Substitutions in a nanobody against a Bacteroidota MmcQ/YjbR protein

The surface this nanobody covers is made mostly of loops, with contributions from strands and a little helix, and it mixes aromatic and other nonpolar side chains with lysines and acidic residues. It belongs to an MmcQ/YjbR family DNA-binding protein from Bacteroidota. All structures and binding outcomes here come from computation, not experiment.

Target sequence: MNIEDFRTYCLSFKGAYEKMPFEKAASAYDRNLLVFCVAEKWFCFVNVETFDFCNIKCAPDRIVDLQERYEGVTPAYHMNKKHWISVHFDKDVPDRTIEDLVKQSYDLVAASLPKKERAALQTP

Starting nanobody: QLQLVESGGGLVQAGGSLRLSCTASGSYDSMGWFRQGPGKEREFVAYIFIGSGAIYYADSVKGRFTISRDNAKNTLYLQMNSLKSEDTAVYYCAALEDSPSSLMVWGKGTRVTVSS

Predicted structure:
């Protein structure tokens, strides 16, 4: 899976959009942080220059099992380790599993929205 | 709900210095400063990710501005040196909540005016 396939997948979720909040950063590496959002909430982010791993939300009761099963699932780099994991693209995690984990991150974040905003996401 | 309160804005002459503060009411994963000048879009200034300690600066402020944090006071600082008229803006503190929601929360802003 390449960056364009990954980007397309993340944007396929209802109400999903992307931001590059640091595009004017002094460092080229820092400029390349791509963030996927729904209703101002972050559900996934990745560096598009390196495309080595993404950071996603994860249910706390799944984190230890995923990290034990996959070398490519590690404690979150930037974020708190109770609710976030890092999922690596170049290790032992199958592409379908990466997609399933990203979808679960989106679902967790979307479920946290107030009822009215959740209903709006169901509108075609 | 996370609340952010900025302070330290004011009028300063070009070449001067000013320190902004932002006190958070709770936990956050990342936090930083954005600014909006007259007739301009809001732009990134400086940002920190708590878990890694990574610090990002906008190219326009690198070497002049320094972001720092006092964990005991739950306060983020922006030290602004060698101020230019182009730095005139409303400065906003923003933080990503440390919660299942991962909501970006914004302060009300503090005005900085740099006179020549």
């Amino acid at each position: 899976m390449n960056i364009e396939d990954f980007r397309t997948y993340c944007l396929s979720f209802k109400g999903a959009y992307e931001k590059m909040p640091f595009e004017k950063a002094a460092s080229a590496y820092d400029r390349n942080l791509l963030v996927f959002c729904v209703a101002e909430k972050w559900f996934c982010f990745v560096n598009v220059e390196t495309f080595d791993f993404c950071n996603i939300k994860c249910a706390p009761d799944r984190i230890v099992d995923l990290q034990e099963r996959y070398e490519g699932v590690t404690p979150a780099y930037h974020m708190n380790k109770k609710h976030w994991i890092s999922v690596h693209f170049d290790k032992d995690v199958p592409d379908r599993t990466i997609e399933d984990l990203v979808k679960q991150s989106y679902d967790l974040v979307a479920a946290s929205l107030p009822k009215k905003e959740r209903a709006a996401l169901q509108t075609p | 709900q996370l609340q952010l309160v900025e302070s330290g804005g004011g009028l300063v002459q070009a070449g001067g210095s000013l320190r902004l503060s932002c006190t958070a009411s709770g936990s956050y994963d990342s936090m930083g400063w954005f600014r909006q000048g007259p007739g301009k879009e809001r732009e990134f200034v400086a940002y920190i990710f708590i878990g890694s300690g990574a610090i990002y600066y906008a190219d326009s402020v690198k070497g002049r501005f320094t972001i720092s944090r006092d964990n005991a006071k739950n306060t983020l600082y922006l030290q602004m040196n060698s101020l230019k008229s182009e730095d005139t803006a409303v400065y906003y503190c923003a933080a990503l909540e440390d919660s299942p929601s991962s909501l970006m929360v914004w302060g009300k802003g503090t005005r900085v005016t740099v006179s020549s």

Residues are numbered sequentially along each chain, not by an antibody scheme. Each step makes one substitution in the reference, which is the best design so far and initially the starting nanobody.

Step 1 changes binder Asp29 to Tyr. The aspartate rests against target Met79 and Asn80, hydrogen bonding to both the backbone and side chain of Asn80. The Tyr29 variant is predicted to lose affinity. Tyrosine still touches both residues and reaches target Trp84 with a hydrogen bond, but the bonds to Asn80 disappear, which is probably a poor trade.

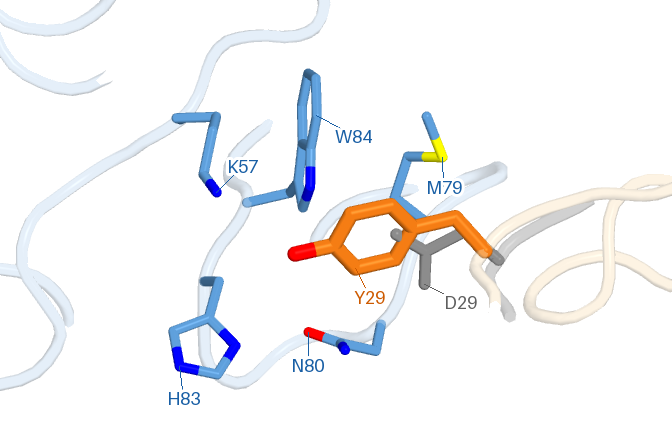
Asp29 to Tyr, with the old side chain in gray, the new one in orange, and target residues including Met79, Asn80 and Trp84 in blue. The close-ups each come from a single predicted structure, whose polar contacts are dashed; the text follows the consensus of the predictions, so the two can differ.

Step 2 changes binder Ser52 to Ile. The serine lies against target Tyr77 and His78 and hydrogen bonds to the histidine. What this produces in the model is much weaker binding. Isoleucine touches only Tyr77, and binder Asp29 loses part of its hold on target Asn80. The site seems to need a small polar group beside His78.

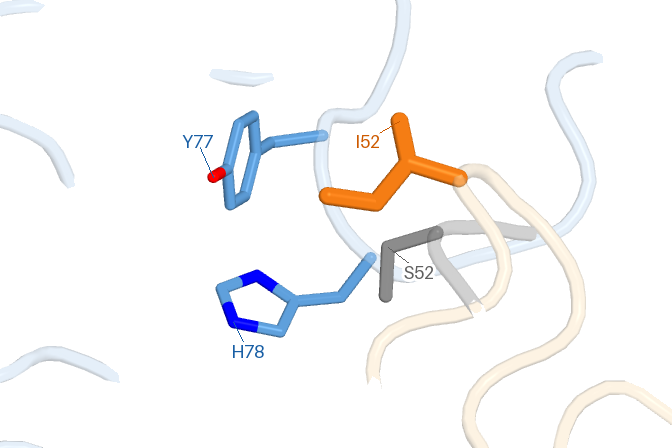
Ser52 to Ile, with target Tyr77 and His78.

Step 3 changes binder Phe49 to Tyr. The phenylalanine sits among target Phe22, Leu33, Trp42, His78 and Met79. Given this substitution, the binder is expected to bind far worse. No reliable placement on the target emerges, so new contacts cannot be read. These largely nonpolar surroundings may offer neither room nor a partner for a hydroxyl.

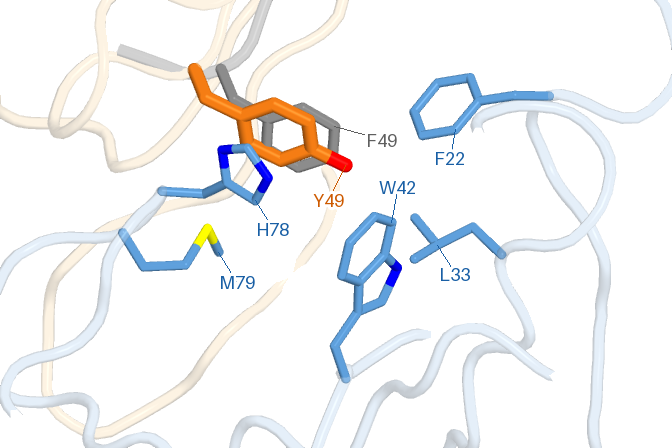
Phe49 to Tyr, with target Phe22, Leu33, Trp42, His78 and Met79.

Step 4 changes binder Leu103, which lies along target Glu40 and Lys41, to Tyr. Per the model, binding moves downward from the reference. Tyrosine keeps the contact with Lys41 but loses Glu40, and new hydrogen bonds from binder Ser101 and Ser102 do not compensate. A rigid ring may follow this charged surface less well than a flexible chain.

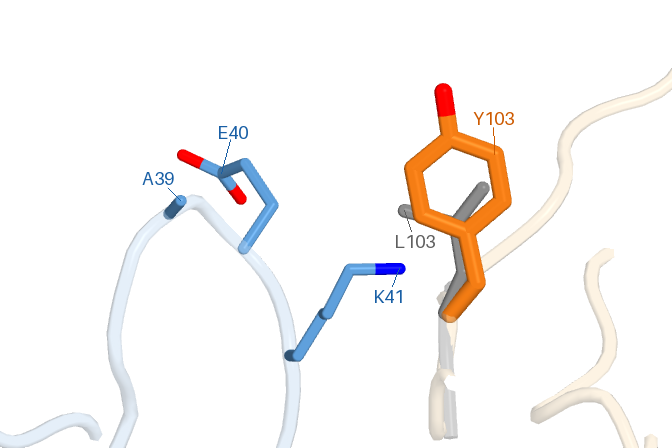
Leu103 to Tyr, with target Ala39, Glu40 and Lys41.

Step 5 changes binder Ser52, the hydrogen bond partner of target His78 and neighbor of Tyr77, to Tyr. This variant loses a great deal of predicted affinity. The model cannot settle on a bound arrangement. As with isoleucine, a likely cause is too much bulk where serine fits closely.

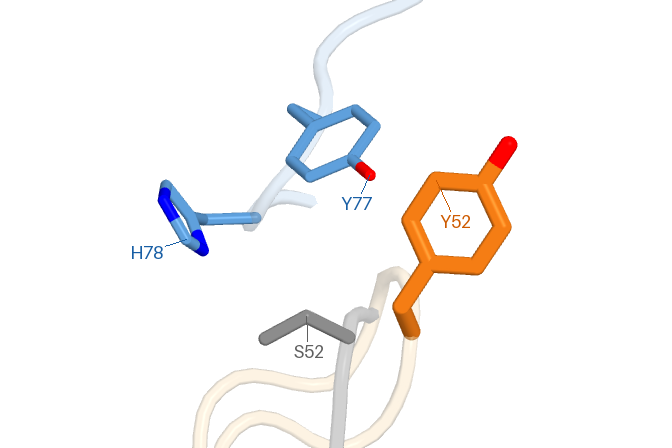
Ser52 to Tyr, with target Tyr77 and His78.

Step 6 changes binder Leu96 to Val. The leucine makes nonpolar contact with target Trp42 and Met79. The computed result is much weaker binding. Valine touches the same residues, but binder Ser102 loses its hydrogen bonds to the Trp42 backbone while gaining one to target Lys57. The shorter, beta-branched side chain may shift the binder loop that follows it.

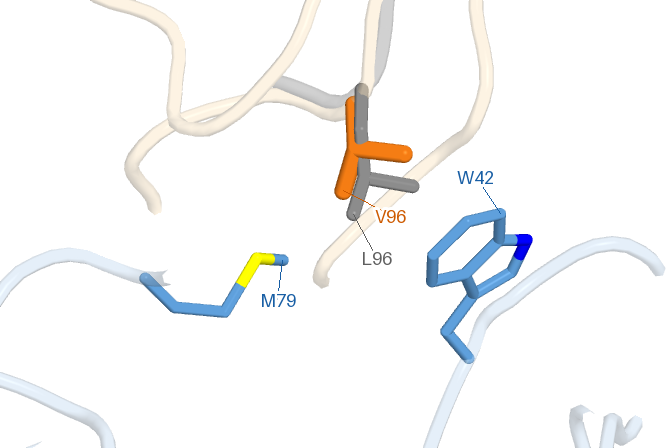
Leu96 to Val, with target Trp42 and Met79.

Step 7 changes binder Asp29 to Trp, again replacing the carboxylate that bonds to target Asn80 beside Met79. With tryptophan here, the binder is expected to bind far worse. Its position on the target becomes uncertain. Together with step 1, this suggests that a large aromatic ring is a poor stand-in for the acid.

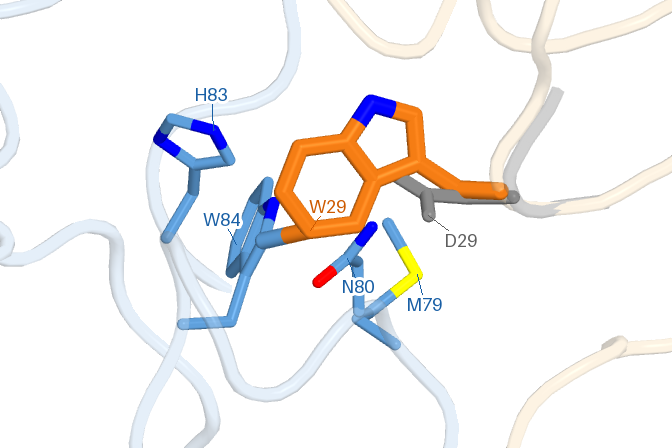
Asp29 to Trp, with target Met79, Asn80, His83 and Trp84.

Step 8 changes binder Ile50, which only grazes target His78, to Gln. Modelled binding moves neither up nor down to any clear degree. Glutamine is just as peripheral, which probably explains the indifference, although binder Phe49 loses contact with target Leu33. The starting nanobody remains the reference.

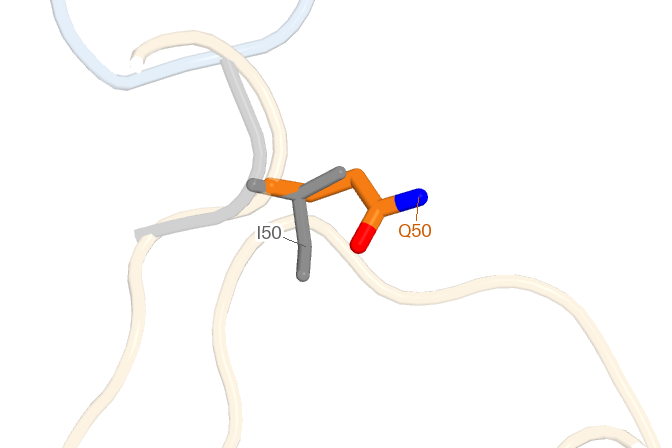
Ile50 to Gln, with no target residue near enough to be drawn.

Step 9 changes binder Gly51 to Tyr. The glycine forms a backbone-to-backbone hydrogen bond with target His78. The Tyr51 variant gains predicted affinity and becomes the reference. Its ring lies against target Met79 and Asn80, and it hydrogen bonds to Asn80. Covering this surface apparently outweighs the loss of the glycine's bond, of some contact between binder Asp29 and Asn80, and of the contact between binder Phe49 and target Leu33.

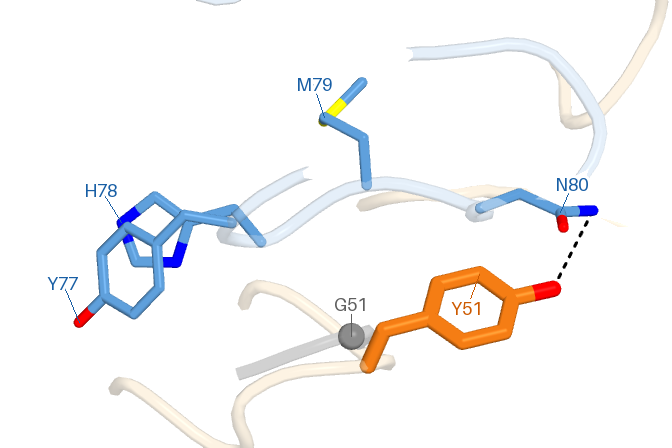
Gly51 to Tyr, with target Tyr77, His78, Met79 and Asn80.

Step 10 changes binder Tyr51 to Asn, removing the ring from target Met79 and Asn80. What follows is much weaker predicted binding, so Tyr51 stays. Asparagine touches Met79 and hydrogen bonds to its backbone, but does not engage Asn80. A polar group alone seems unable to replace the reach and broad face of tyrosine.

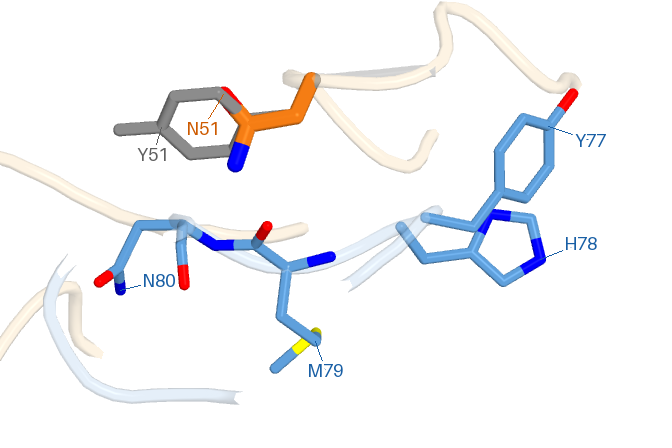
Tyr51 to Asn, with target Tyr77, His78, Met79 and Asn80.

Step 11 changes binder Leu96, which in this reference leans on target Trp42, to Trp. Given tryptophan, the binder is predicted to bind far worse. No trustworthy complex results, perhaps because the indole overfills the space. With valine also disfavored, the position appears to depend on leucine's size and shape as well as its hydrophobicity.

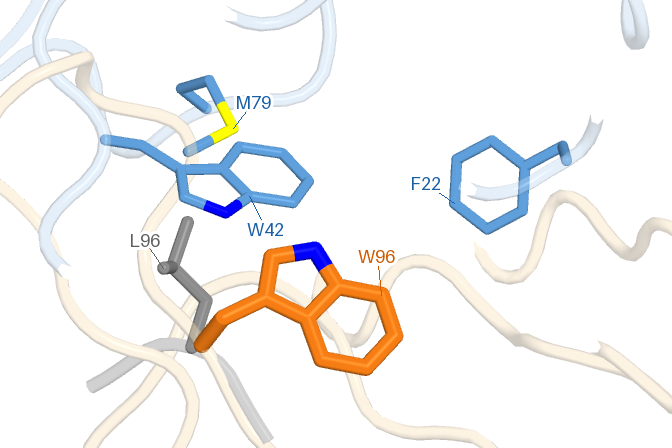
Leu96 to Trp, laid onto the earlier design's pose, with target Phe22, Trp42 and Met79.

Step 12 changes binder Ser101, which hydrogen bonds to target Lys41, to Trp. Per the model, binding falls below the reference. Tryptophan contacts target Lys41 and Ser112 but gives up the hydrogen bond, and binder Ser102 exchanges a bond to the target Trp42 backbone for one to Lys57. The added surface probably does not repay the disturbed polar contacts.

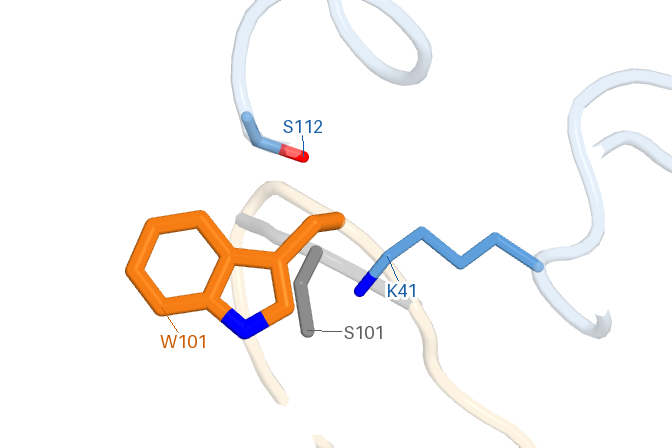
Ser101 to Trp, with target Lys41 and Ser112.

Step 13 changes binder Tyr56 to Arg. The tyrosine touches target Phe22 and Asp30 and, in this reference, hydrogen bonds to His78. The Arg56 variant loses affinity in the prediction. Arginine forms a salt bridge with Asp30 but leaves Phe22 and His78. The ion pair seems to be worth less than the aromatic packing and hydrogen bond together.

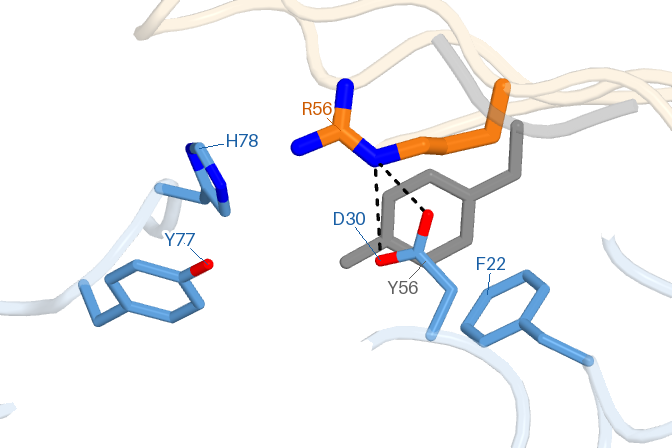
Tyr56 to Arg, with target Phe22, Asp30, Tyr77 and His78.

Step 14 changes binder Leu103, still resting on target Glu40 and Lys41, to Arg. The substitution produces tighter modelled binding and joins Tyr51 in the reference. Arginine keeps both contacts, hydrogen bonds to the backbone of target Ala39 and forms a salt bridge with target Glu117. Nearby contacts also shift, with binder Ser99 leaving target Lys57 for His83 and Trp84. The long chain likely preserves leucine's packing while its charged tip gains enough to offset the nearby positive charge of Lys41.

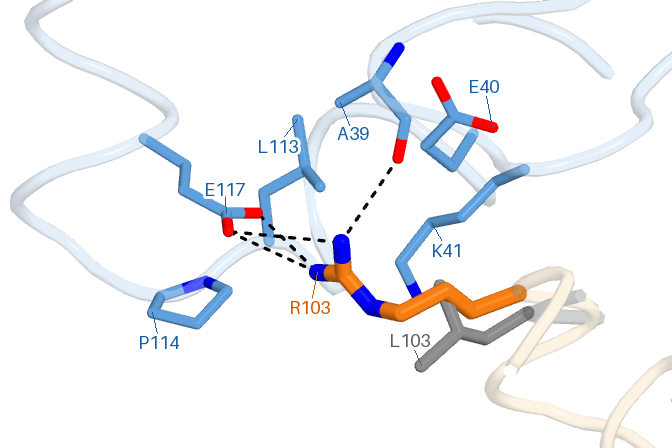
Leu103 to Arg, with target residues including Ala39, Glu40, Lys41 and Glu117.

Step 15 changes binder Phe49, now in contact with target Phe22, His78 and Met79, to Asn. With asparagine here, the binder is expected to bind far worse. The model finds no dependable way to seat it. A small amide presumably leaves the nonpolar patch unfilled, and like step 3 it brings polarity to a site that suits a plain ring.

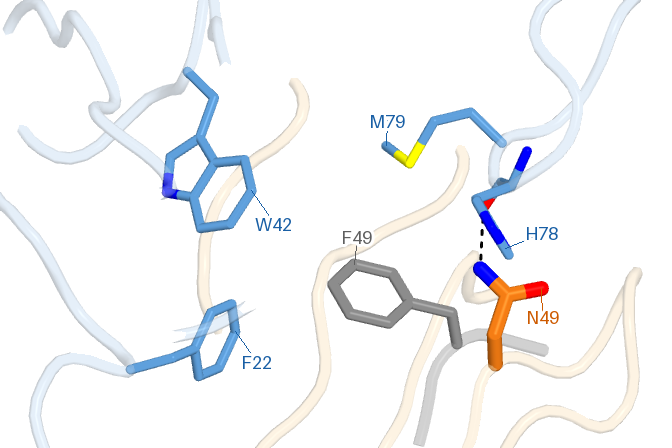
Phe49 to Asn, with target Phe22, Trp42, His78 and Met79.

Step 16 changes binder Asp29 to Glu. In this reference the aspartate touches target Met79 and hydrogen bonds only to the backbone of Asn80. Computed binding moves upward, and the variant becomes the reference. Glutamate gives up Met79, keeps the backbone bond and adds a hydrogen bond to target Trp84, while binder Ser99 and Pro100 gain contact with target Asn80 and His83, respectively. The extra methylene plausibly lets the acid bond to both Asn80 and Trp84, which tyrosine does not do in the starting background.

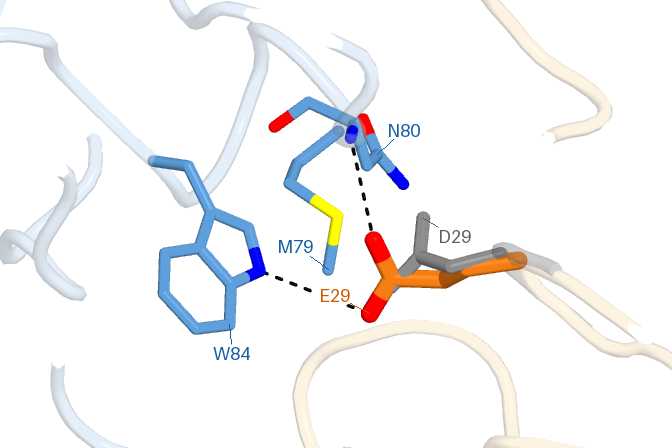
Asp29 to Glu, with target Met79, Asn80 and Trp84.

The best design overall carries Gly51 to Tyr, Leu103 to Arg and Asp29 to Glu. It is predicted to bind far better than the starting nanobody, and its interface is modelled with confidence.

Final nanobody: QLQLVESGGGLVQAGGSLRLSCTASGSYESMGWFRQGPGKEREFVAYIFIYSGAIYYADSVKGRFTISRDNAKNTLYLQMNSLKSEDTAVYYCAALEDSPSSRMVWGKGTRVTVSS

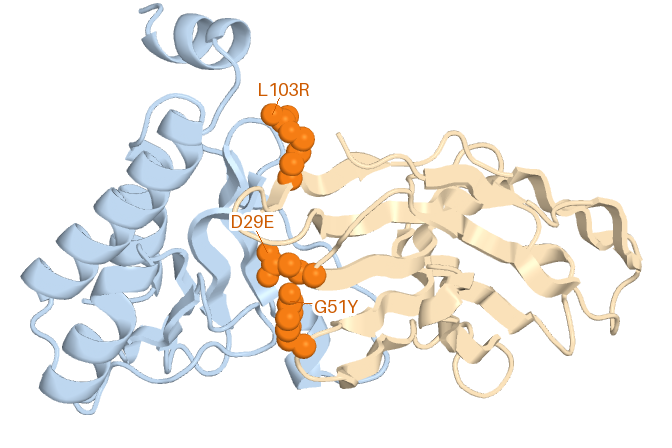
The whole final complex, with the target in pale blue, the binder in pale orange and the side chains that differ from the start as orange spheres.

Against this target, the predictions favor a closely fitted nonpolar center. Binder Phe44, Tyr47, Phe49 and Tyr56 gather around target Phe22, with Phe49 also meeting His78 and Met79, while binder Leu96 and Met104 cover target Trp42. Among the side chains tried, position 49 does best with phenylalanine, 96 with leucine and 56 with tyrosine. Backbone hydrogen bonds also join binder Tyr57, Asp59, Ser102 and Met104 to target Ala26, Lys24, Trp42 and Glu40, respectively, though no step substitutes those binder positions.

Around that center, the predictions favor side chains long enough to reach polar partners: tyrosine at 51 for target Asn80, glutamate at 29 for Asn80 and Trp84, and arginine at 103 for Ala39 and Glu117. They favor small serines at 52 and 101, bonded to target His78 and Lys41, while position 50 tolerates glutamine. They disfavor added polarity at 49, a smaller or larger side chain at 96, bulk at 52 or 101, aromatic rings at 29 or 103, and giving up the ring at 51 or 56 for a polar or charged contact.